# Mutating a minibinder against a polymerase nucleotidyl transferase domain-containing protein

The target is a polymerase nucleotidyl transferase domain-containing protein from Alphaproteobacteria.

Target sequence: MDRNTAIDRLKAHEAQLRAMGVVSLSLFGSTARGEQRPDSDVDVAAKLVDDGRIGLFEVAAIGEAVREALGVAVDMVTEPARKARLQHEIDRDRVCVF

Starting binder: MSKKMKKIDKYLFEIAQLIGGDYMQLYKVAKKAKKILKKGKNPLDFAEKETLKVAKKRDPDSLKEVKKIFKKMYKELGN

Predicted structure:
């Protein structure tokens, strides 16, 4: 999926995603770098509200909403990433959607 | 959701963050764990077995820490 198409689709769902607890959303990985293959997952990093209400059920709903918005396979991670190498990859490639 | 299931959910979320992904796969583990708990059975053996499979594929270097999180979960939730 083209980077600009991914940004446009995710931005169109900003209000929904914020209502679900997303504070910010970024692309990283091959899509953010413009190096994606036709079958590449879209790598997405999400910062979520930190008020104790977010668990796996809520994150899964967010992940499904992102997948539905893009219409392709998504690999979503939360920020801050616990793995320093993963956080470096996110920071290196970051394209802020909102 | 029960108090016990809320704790399982939060620990599985912690594991997903630790291994850097696979929220949908661990969500499926949590859903089945919830069903097991609703039937009056202990879901922790099932949850650990399935979570270790996910973690081994995603981030094998974190397996020790995943096992430590399950130790905590057993202490808090096992009677």
């Amino acid at each position: 999926m083209d980077r600009n198409t991914a940004i446009d689709r995710l931005k169109a769902h900003e209000a929904q995603l914020r209502a679900m607890g997303v504070v910010s959303l970024s692309l990283f990985g091959s899509t953010a770098r413009g190096e994606q293959r036709p079958d590449s997952d879209v790598d997405v990093a999400a910062k979520l509200v930190d008020d104790g209400r977010i668990g796996l059920f809520e994150v899964a709903a967010i992940g499904e909403a992102v997948r539905e918005a893009l219409g392709v396979a998504v690999d979503m991670v939360t920020e801050p990433a616990r793995k320093a190498r993963l956080q470096h990859e996110i920071d290196r490639d970051r394209v802020c959607v909102f | 959701m029960s108090k016990k299931m809320k704790k399982i959910d939060k620990y599985l979320f912690e594991i997903a963050q630790l291994i850097g992904g696979d929220y949908m796969q661990l969500y499926k583990v949590a859903k089945k764990a919830k069903k097991i708990l609703k039937k009056g059975k202990n879901p922790l053996d099932f949850a650990e077995k399935e979570t270790l499979k996910v973690a081994k594929k995603r981030d094998p270097d974190s397996l020790k820490e995943v096992k430590k999180i399950f130790k905590k979960m057993y202490k808090e939730l096992g009677n």

All structures and binding effects described here come from computation rather than measurement.

## 1. K10D and L18I

Let's talk about K10D and L18I, both in the binder's first helix. Together they are predicted to help binding, and this mutant becomes the incumbent.

K10 donates a hydrogen bond to the backbone of target G52, whereas D10 has no lasting partner. I18, like the leucine it replaces, only grazes target R82 and K83. Binder D9 also loses its contacts with target G55 and L56, including a backbone hydrogen bond. These losses do not explain the gain, and neither mutation can be credited alone.

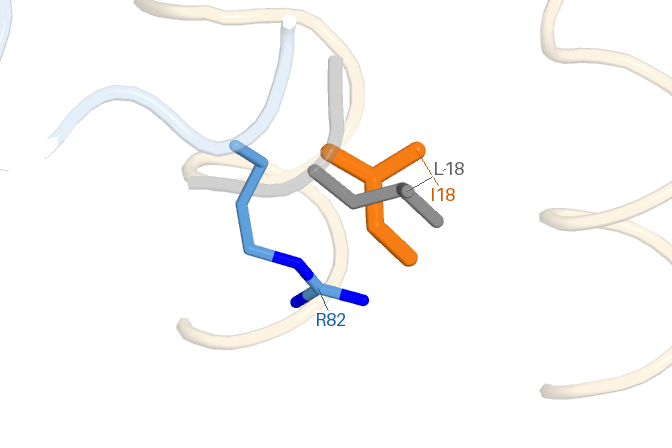
L18I beside target R82, with the old side chain in gray, the new one in orange and the target in blue. Only one of the repeated predictions is pictured each time, with dashes for its possible hydrogen bonds; the text counts only contacts that most of the models share.

## 2. F13I

Predicted affinity after F13I stands far below that of the incumbent. F13 reaches from helix 1 to lie against target G55, L56 and V59, and with isoleucine there the binder can no longer be placed reliably on the target. I suspect that a shorter, β-branched side chain cannot cover this nonpolar patch as the broad ring does. F13 stays.

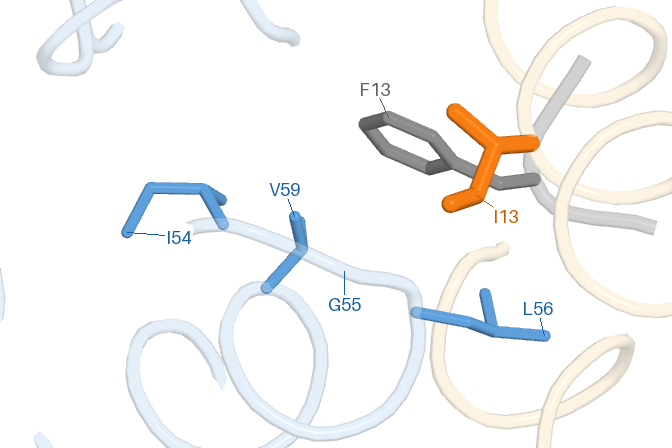
F13I with target I54, G55, L56 and V59.

## 3. Q17K

The modelled interaction with the target suffers in the Q17K mutant. Q17, in helix 1, rests against target R82, while lysine only brushes that arginine and target T78. A new contact between binder L26 and target L56 does not make up the difference. The lost packing is a likely cause, perhaps compounded by placing a positive charge near arginine, and Q17 is retained.

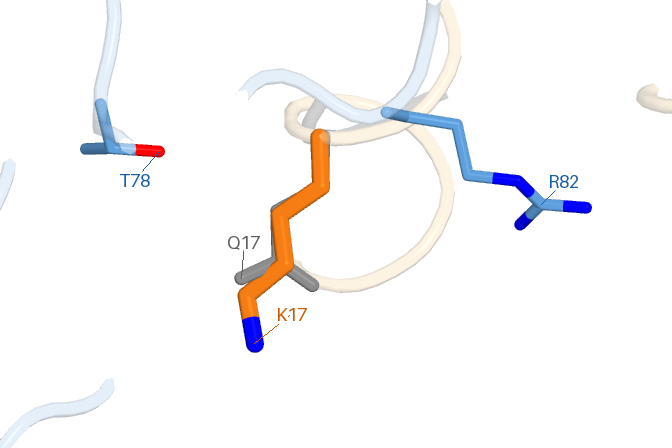
Q17K with target T78 and R82.

## 4. Y27V

The binder is next modified through Y27V, in helix 2, and its predicted affinity rises. This mutant is the new incumbent.

The tyrosine touches target L56, F57 and A60. Valine keeps L56 and F57 but gives up A60, while its neighbours engage: binder L26 meets target L56, and binder A30 and K31 meet target F57. The benefit may come from how helix 2 settles in this particular background, so I would not infer a general preference for small side chains.

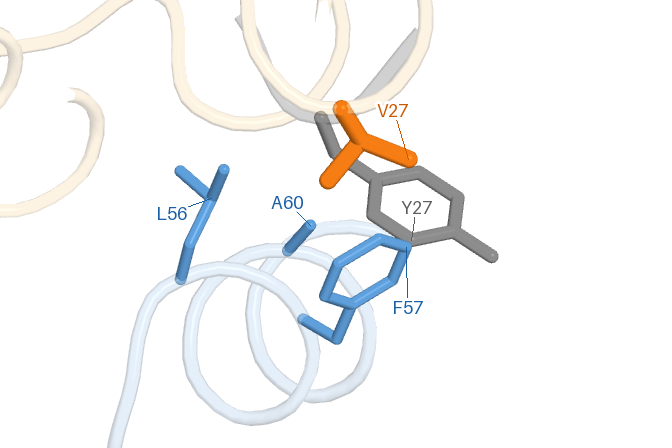
Y27V with target L56, F57 and A60.

## 5. D22G

Set against the incumbent, the computed affinity of the D22G mutant comes out about even. Position 22 lies in the loop between the binder's first two helices, and neither aspartate nor glycine makes a persistent contact with the target. Binder L26 slips away from target L56 at little apparent cost. The loop seems to tolerate the lost charge and added flexibility, but the mutation is not carried forward.

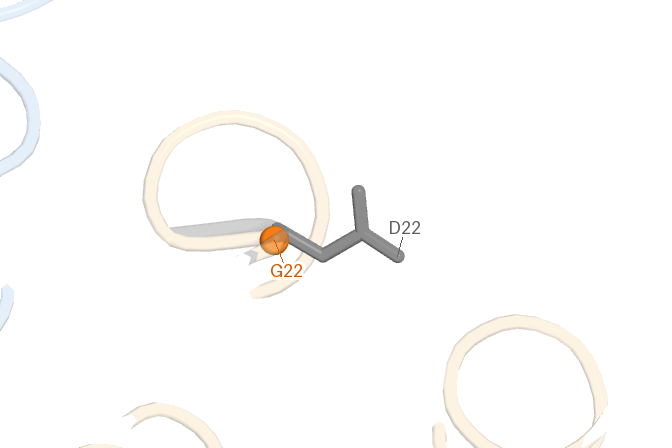
D22G, with no target residue near enough to be drawn.

## 6. Q17I and K31I

With Q17I and K31I, the binder's predicted hold on the target loosens. In helix 1, I17 keeps only a glancing contact with target R82, where glutamine fits closely. In helix 2, I31 lies against target F57 just as lysine does. Binder E65 gains a salt bridge to target R82, which is not enough to rescue the pair. The contacts point toward position 17, but this mutant cannot separate the two effects. Both mutations are dropped.

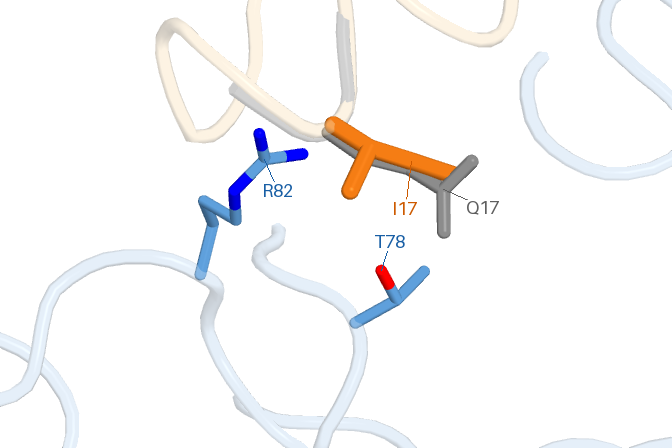
Q17I with target T78 and R82.

## 7. Y23T

Now consider Y23T, which is predicted to hurt binding badly. From the start of helix 2, Y23 spans target V59, A60 and T78 and forms a hydrogen bond with T78. Threonine reaches only V59. Elsewhere, binder L26 loses target L56, although binder I18 and E65 pick up target R82.

Threonine has a hydroxyl too, but it probably sits too near the backbone to reach the same partner, and there is no ring to cover the surface in between. Y23 stays.

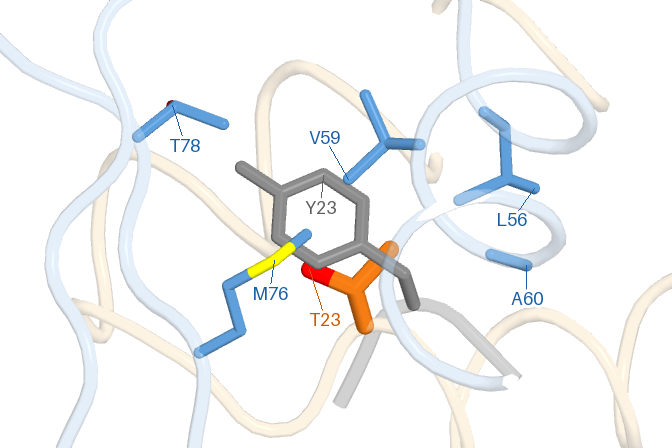
Y23T with target L56, V59, A60, M76 and T78.

## 8. D9V

After D9V, computed affinity stands above that of the incumbent. D9, in helix 1, leans on target F57, whereas valine contacts both L56 and F57. Binder A30 loses touch with target F57 along the way. A carboxylate is costly to strip of water beside leucine and phenylalanine, so a compact hydrocarbon plausibly suits the spot better. V9 joins D10, I18 and V27 in the incumbent.

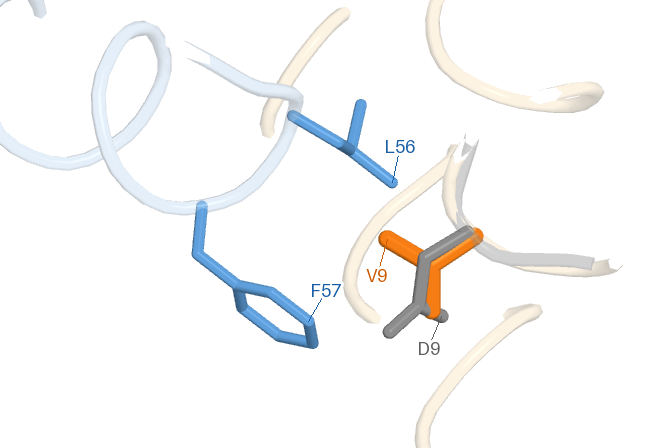
D9V with target L56 and F57.

## 9. E14Q and R58H

The predicted interaction between the target and the E14Q, R58H double mutant suffers greatly. In the incumbent, E14 in helix 1 forms a salt bridge with target R82, and R58 in helix 3 forms one with target D75. Neutral glutamine and the shorter, mostly uncharged histidine hardly reach those partners, and binder Q17 comes off R82 as well.

New salt bridges from binder D59 to target K83 and binder E65 to target R82 do not compensate, nor does binder M24 meeting target A60. The placement of the original charge pairs probably matters, though their individual shares are unresolved. Neither mutation is kept.

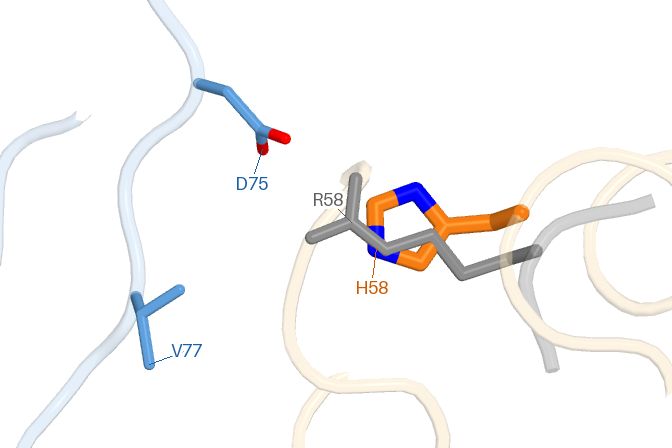
R58H with target D75 and V77.

## 10. V27L

When the binder is modified through V27L, its expected affinity holds roughly steady. Leucine preserves valine's contacts with target L56 and F57 and extends to A60, which binder M24 now touches too. In exchange, binder L26 leaves target L56 and binder K31 leaves target F57. Helix 2 appears to redistribute its packing without a net gain, so V27 remains.

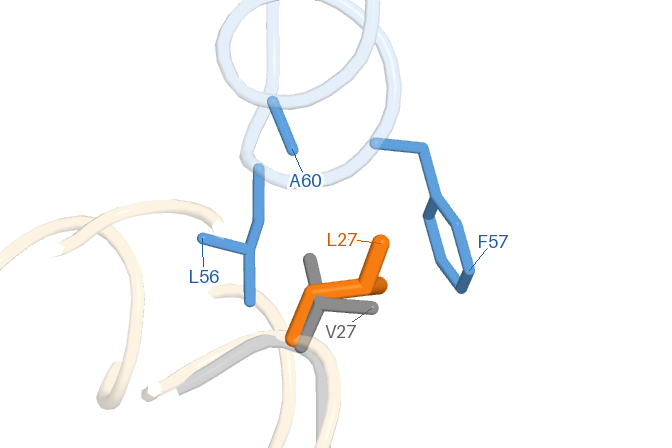
V27L with target L56, F57 and A60.

## 11. K31F

The predicted affinity of the K31F mutant comes out about level with the incumbent's. Both side chains reach from helix 2 to target F57, and binder M24 gains a contact with target A60. Pairing aromatic rings can be favorable, but lysine's methylene chain may already supply what this position needs. The incumbent keeps K31.

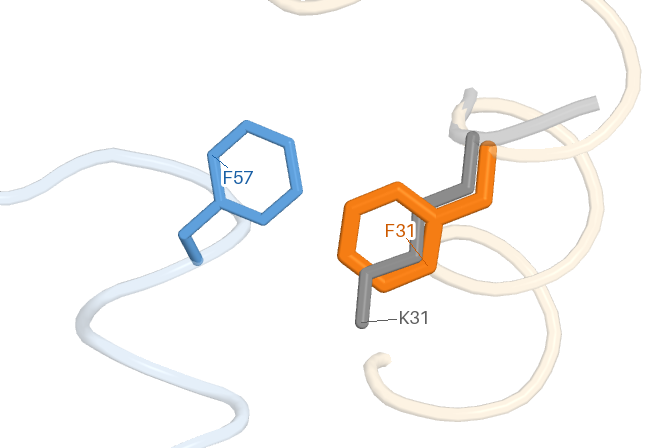
K31F with target F57.

## 12. L12V and A16L

With L12V and A16L, both in helix 1, the binder's modelled grip loosens sharply. L12 and A16 only skim target L56, whereas V12 sits against it and L16 meets target V59.

Those local gains come with a wider rearrangement. Binder Y23 picks up target G63 and M76 but loses its hydrogen bond to target T78. Binder Q17 and L26 part from target R82 and L56, respectively, while binder D59 pairs with target K83. Added bulk at position 16 may push the interface out of register, though L12V could contribute. Both are discarded.

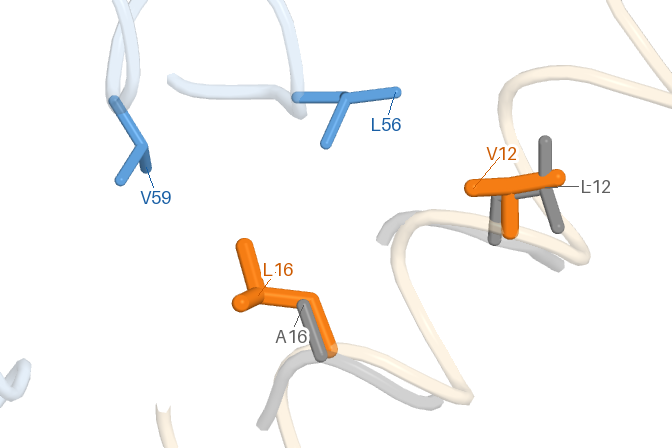
A16L and L12V with target L56 and V59.

## 13. Q17E and R58L

Take Q17E and R58L next, a pair predicted to hurt binding. E17 keeps glutamine's contact with target R82 and adds a salt bridge to it. In helix 3, however, leucine cannot replace the salt bridge from R58 to target D75 and finds no stable contact. That loss may outweigh the new charge pair, but Q17E is not tested alone, so I cannot call it helpful or harmful. The incumbent stands.

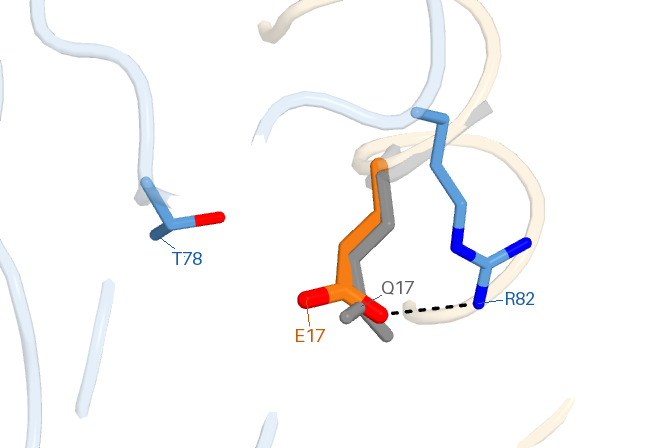
Q17E with target T78 and R82.

## 14. V27Y and A55V

Computed affinity after V27Y and A55V stands roughly level with that of the incumbent. The restored tyrosine keeps target F57 and trades L56 for A60, while position 55, in helix 3, has no steady target partner either way. Binder M24 replaces binder Y23 against target A60, binder K31 leaves target F57, and binder D59 forms a salt bridge with target K83.

Valine's earlier advantage over tyrosine may depend on the background, which now includes V9, or A55V may offset a loss. Neither mutation is adopted.

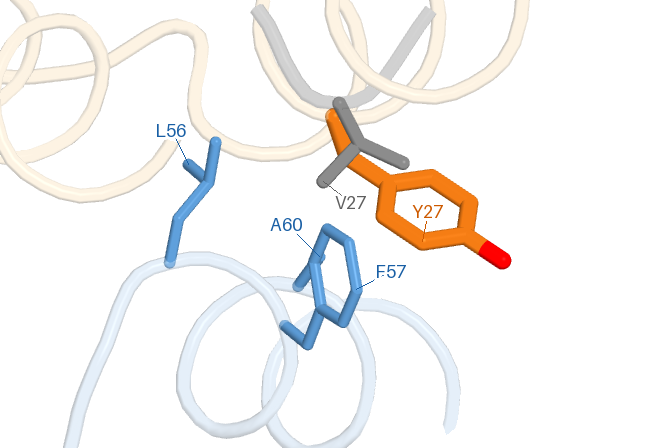
V27Y with target L56, F57 and A60.

## 15. E14W

The computed interaction between the target and the E14W mutant suffers. The salt bridge from helix 1 to target R82 disappears, and tryptophan makes only marginal contact with the arginine. An indole can stack against a guanidinium group, but it does not seem to do so usefully here. This single mutation suggests that position 14 benefits from a negative charge, consistent with the double mutant containing E14Q. E14 stays.

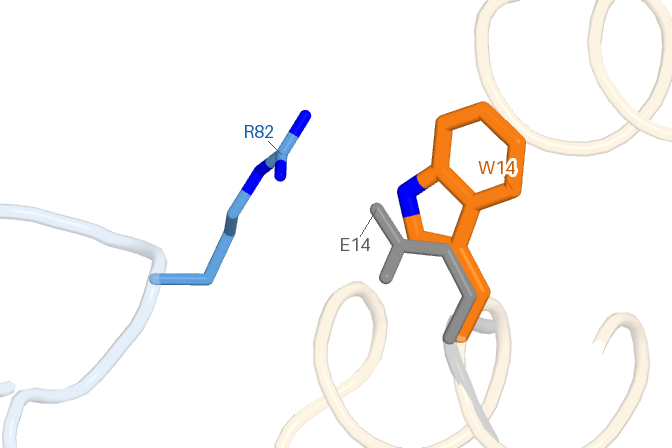
E14W with target R82.

## 16. F13L

With F13L, the binder's predicted hold on the target loosens. Leucine still covers target G55 and L56 but falls short of V59, and a new salt bridge between binder D59 and target K83 does not recover the loss. The penalty is milder than for isoleucine in an earlier background, perhaps because leucine, branching at the γ carbon, better mimics phenylalanine. F13 is retained.

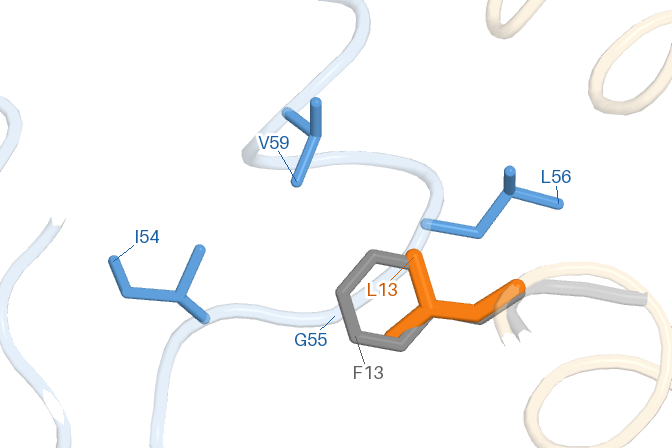
F13L with target I54, G55, L56 and V59.

## What this target wants from a binder

The best design overall is mutant 8, which carries D9V, K10D, L18I and Y27V. Its interface is modelled with confidence, and it is predicted to bind far better than the starting binder.

Final binder: MSKKMKKIVDYLFEIAQIIGGDYMQLVKVAKKAKKILKKGKNPLDFAEKETLKVAKKRDPDSLKEVKKIFKKMYKELGN

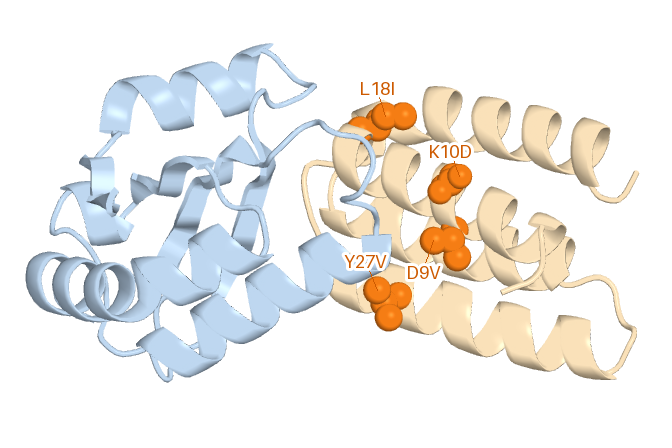
The whole final complex, with the target in pale blue, the binder in pale orange and the side chains that differ from the start as orange spheres.

The predictions favor nonpolar cover for target L56, F57, V59 and A60, anchored by aromatic residues. Binder F13 lies across target G55, L56 and V59, while binder Y23 combines broad packing with a hydrogen bond to target T78. Beside these anchors, binder position 9 does better with valine than aspartate, and L26 adds contact with target L56. Positions 27 and 31 of the binder are more forgiving: leucine does about as well as valine at the former, and phenylalanine about as well as lysine at the latter.

Around that patch, the models favor complementary polar residues, with binder E14 and Q17 against target R82 and binder R58 against target D75. Binder S62 and E65 also engage target K83, though neither is tested by mutation. D10 and I18 are favored as a pair, for reasons the contacts leave open.

The predictions argue against shrinking either aromatic anchor, giving up the charges at binder positions 14 and 58, placing lysine at 17, or combining L12V with A16L, although the evidence at 58 comes only from double mutants. Several mutants gain contacts yet lose predicted affinity, so any new contact has to be weighed against what it displaces.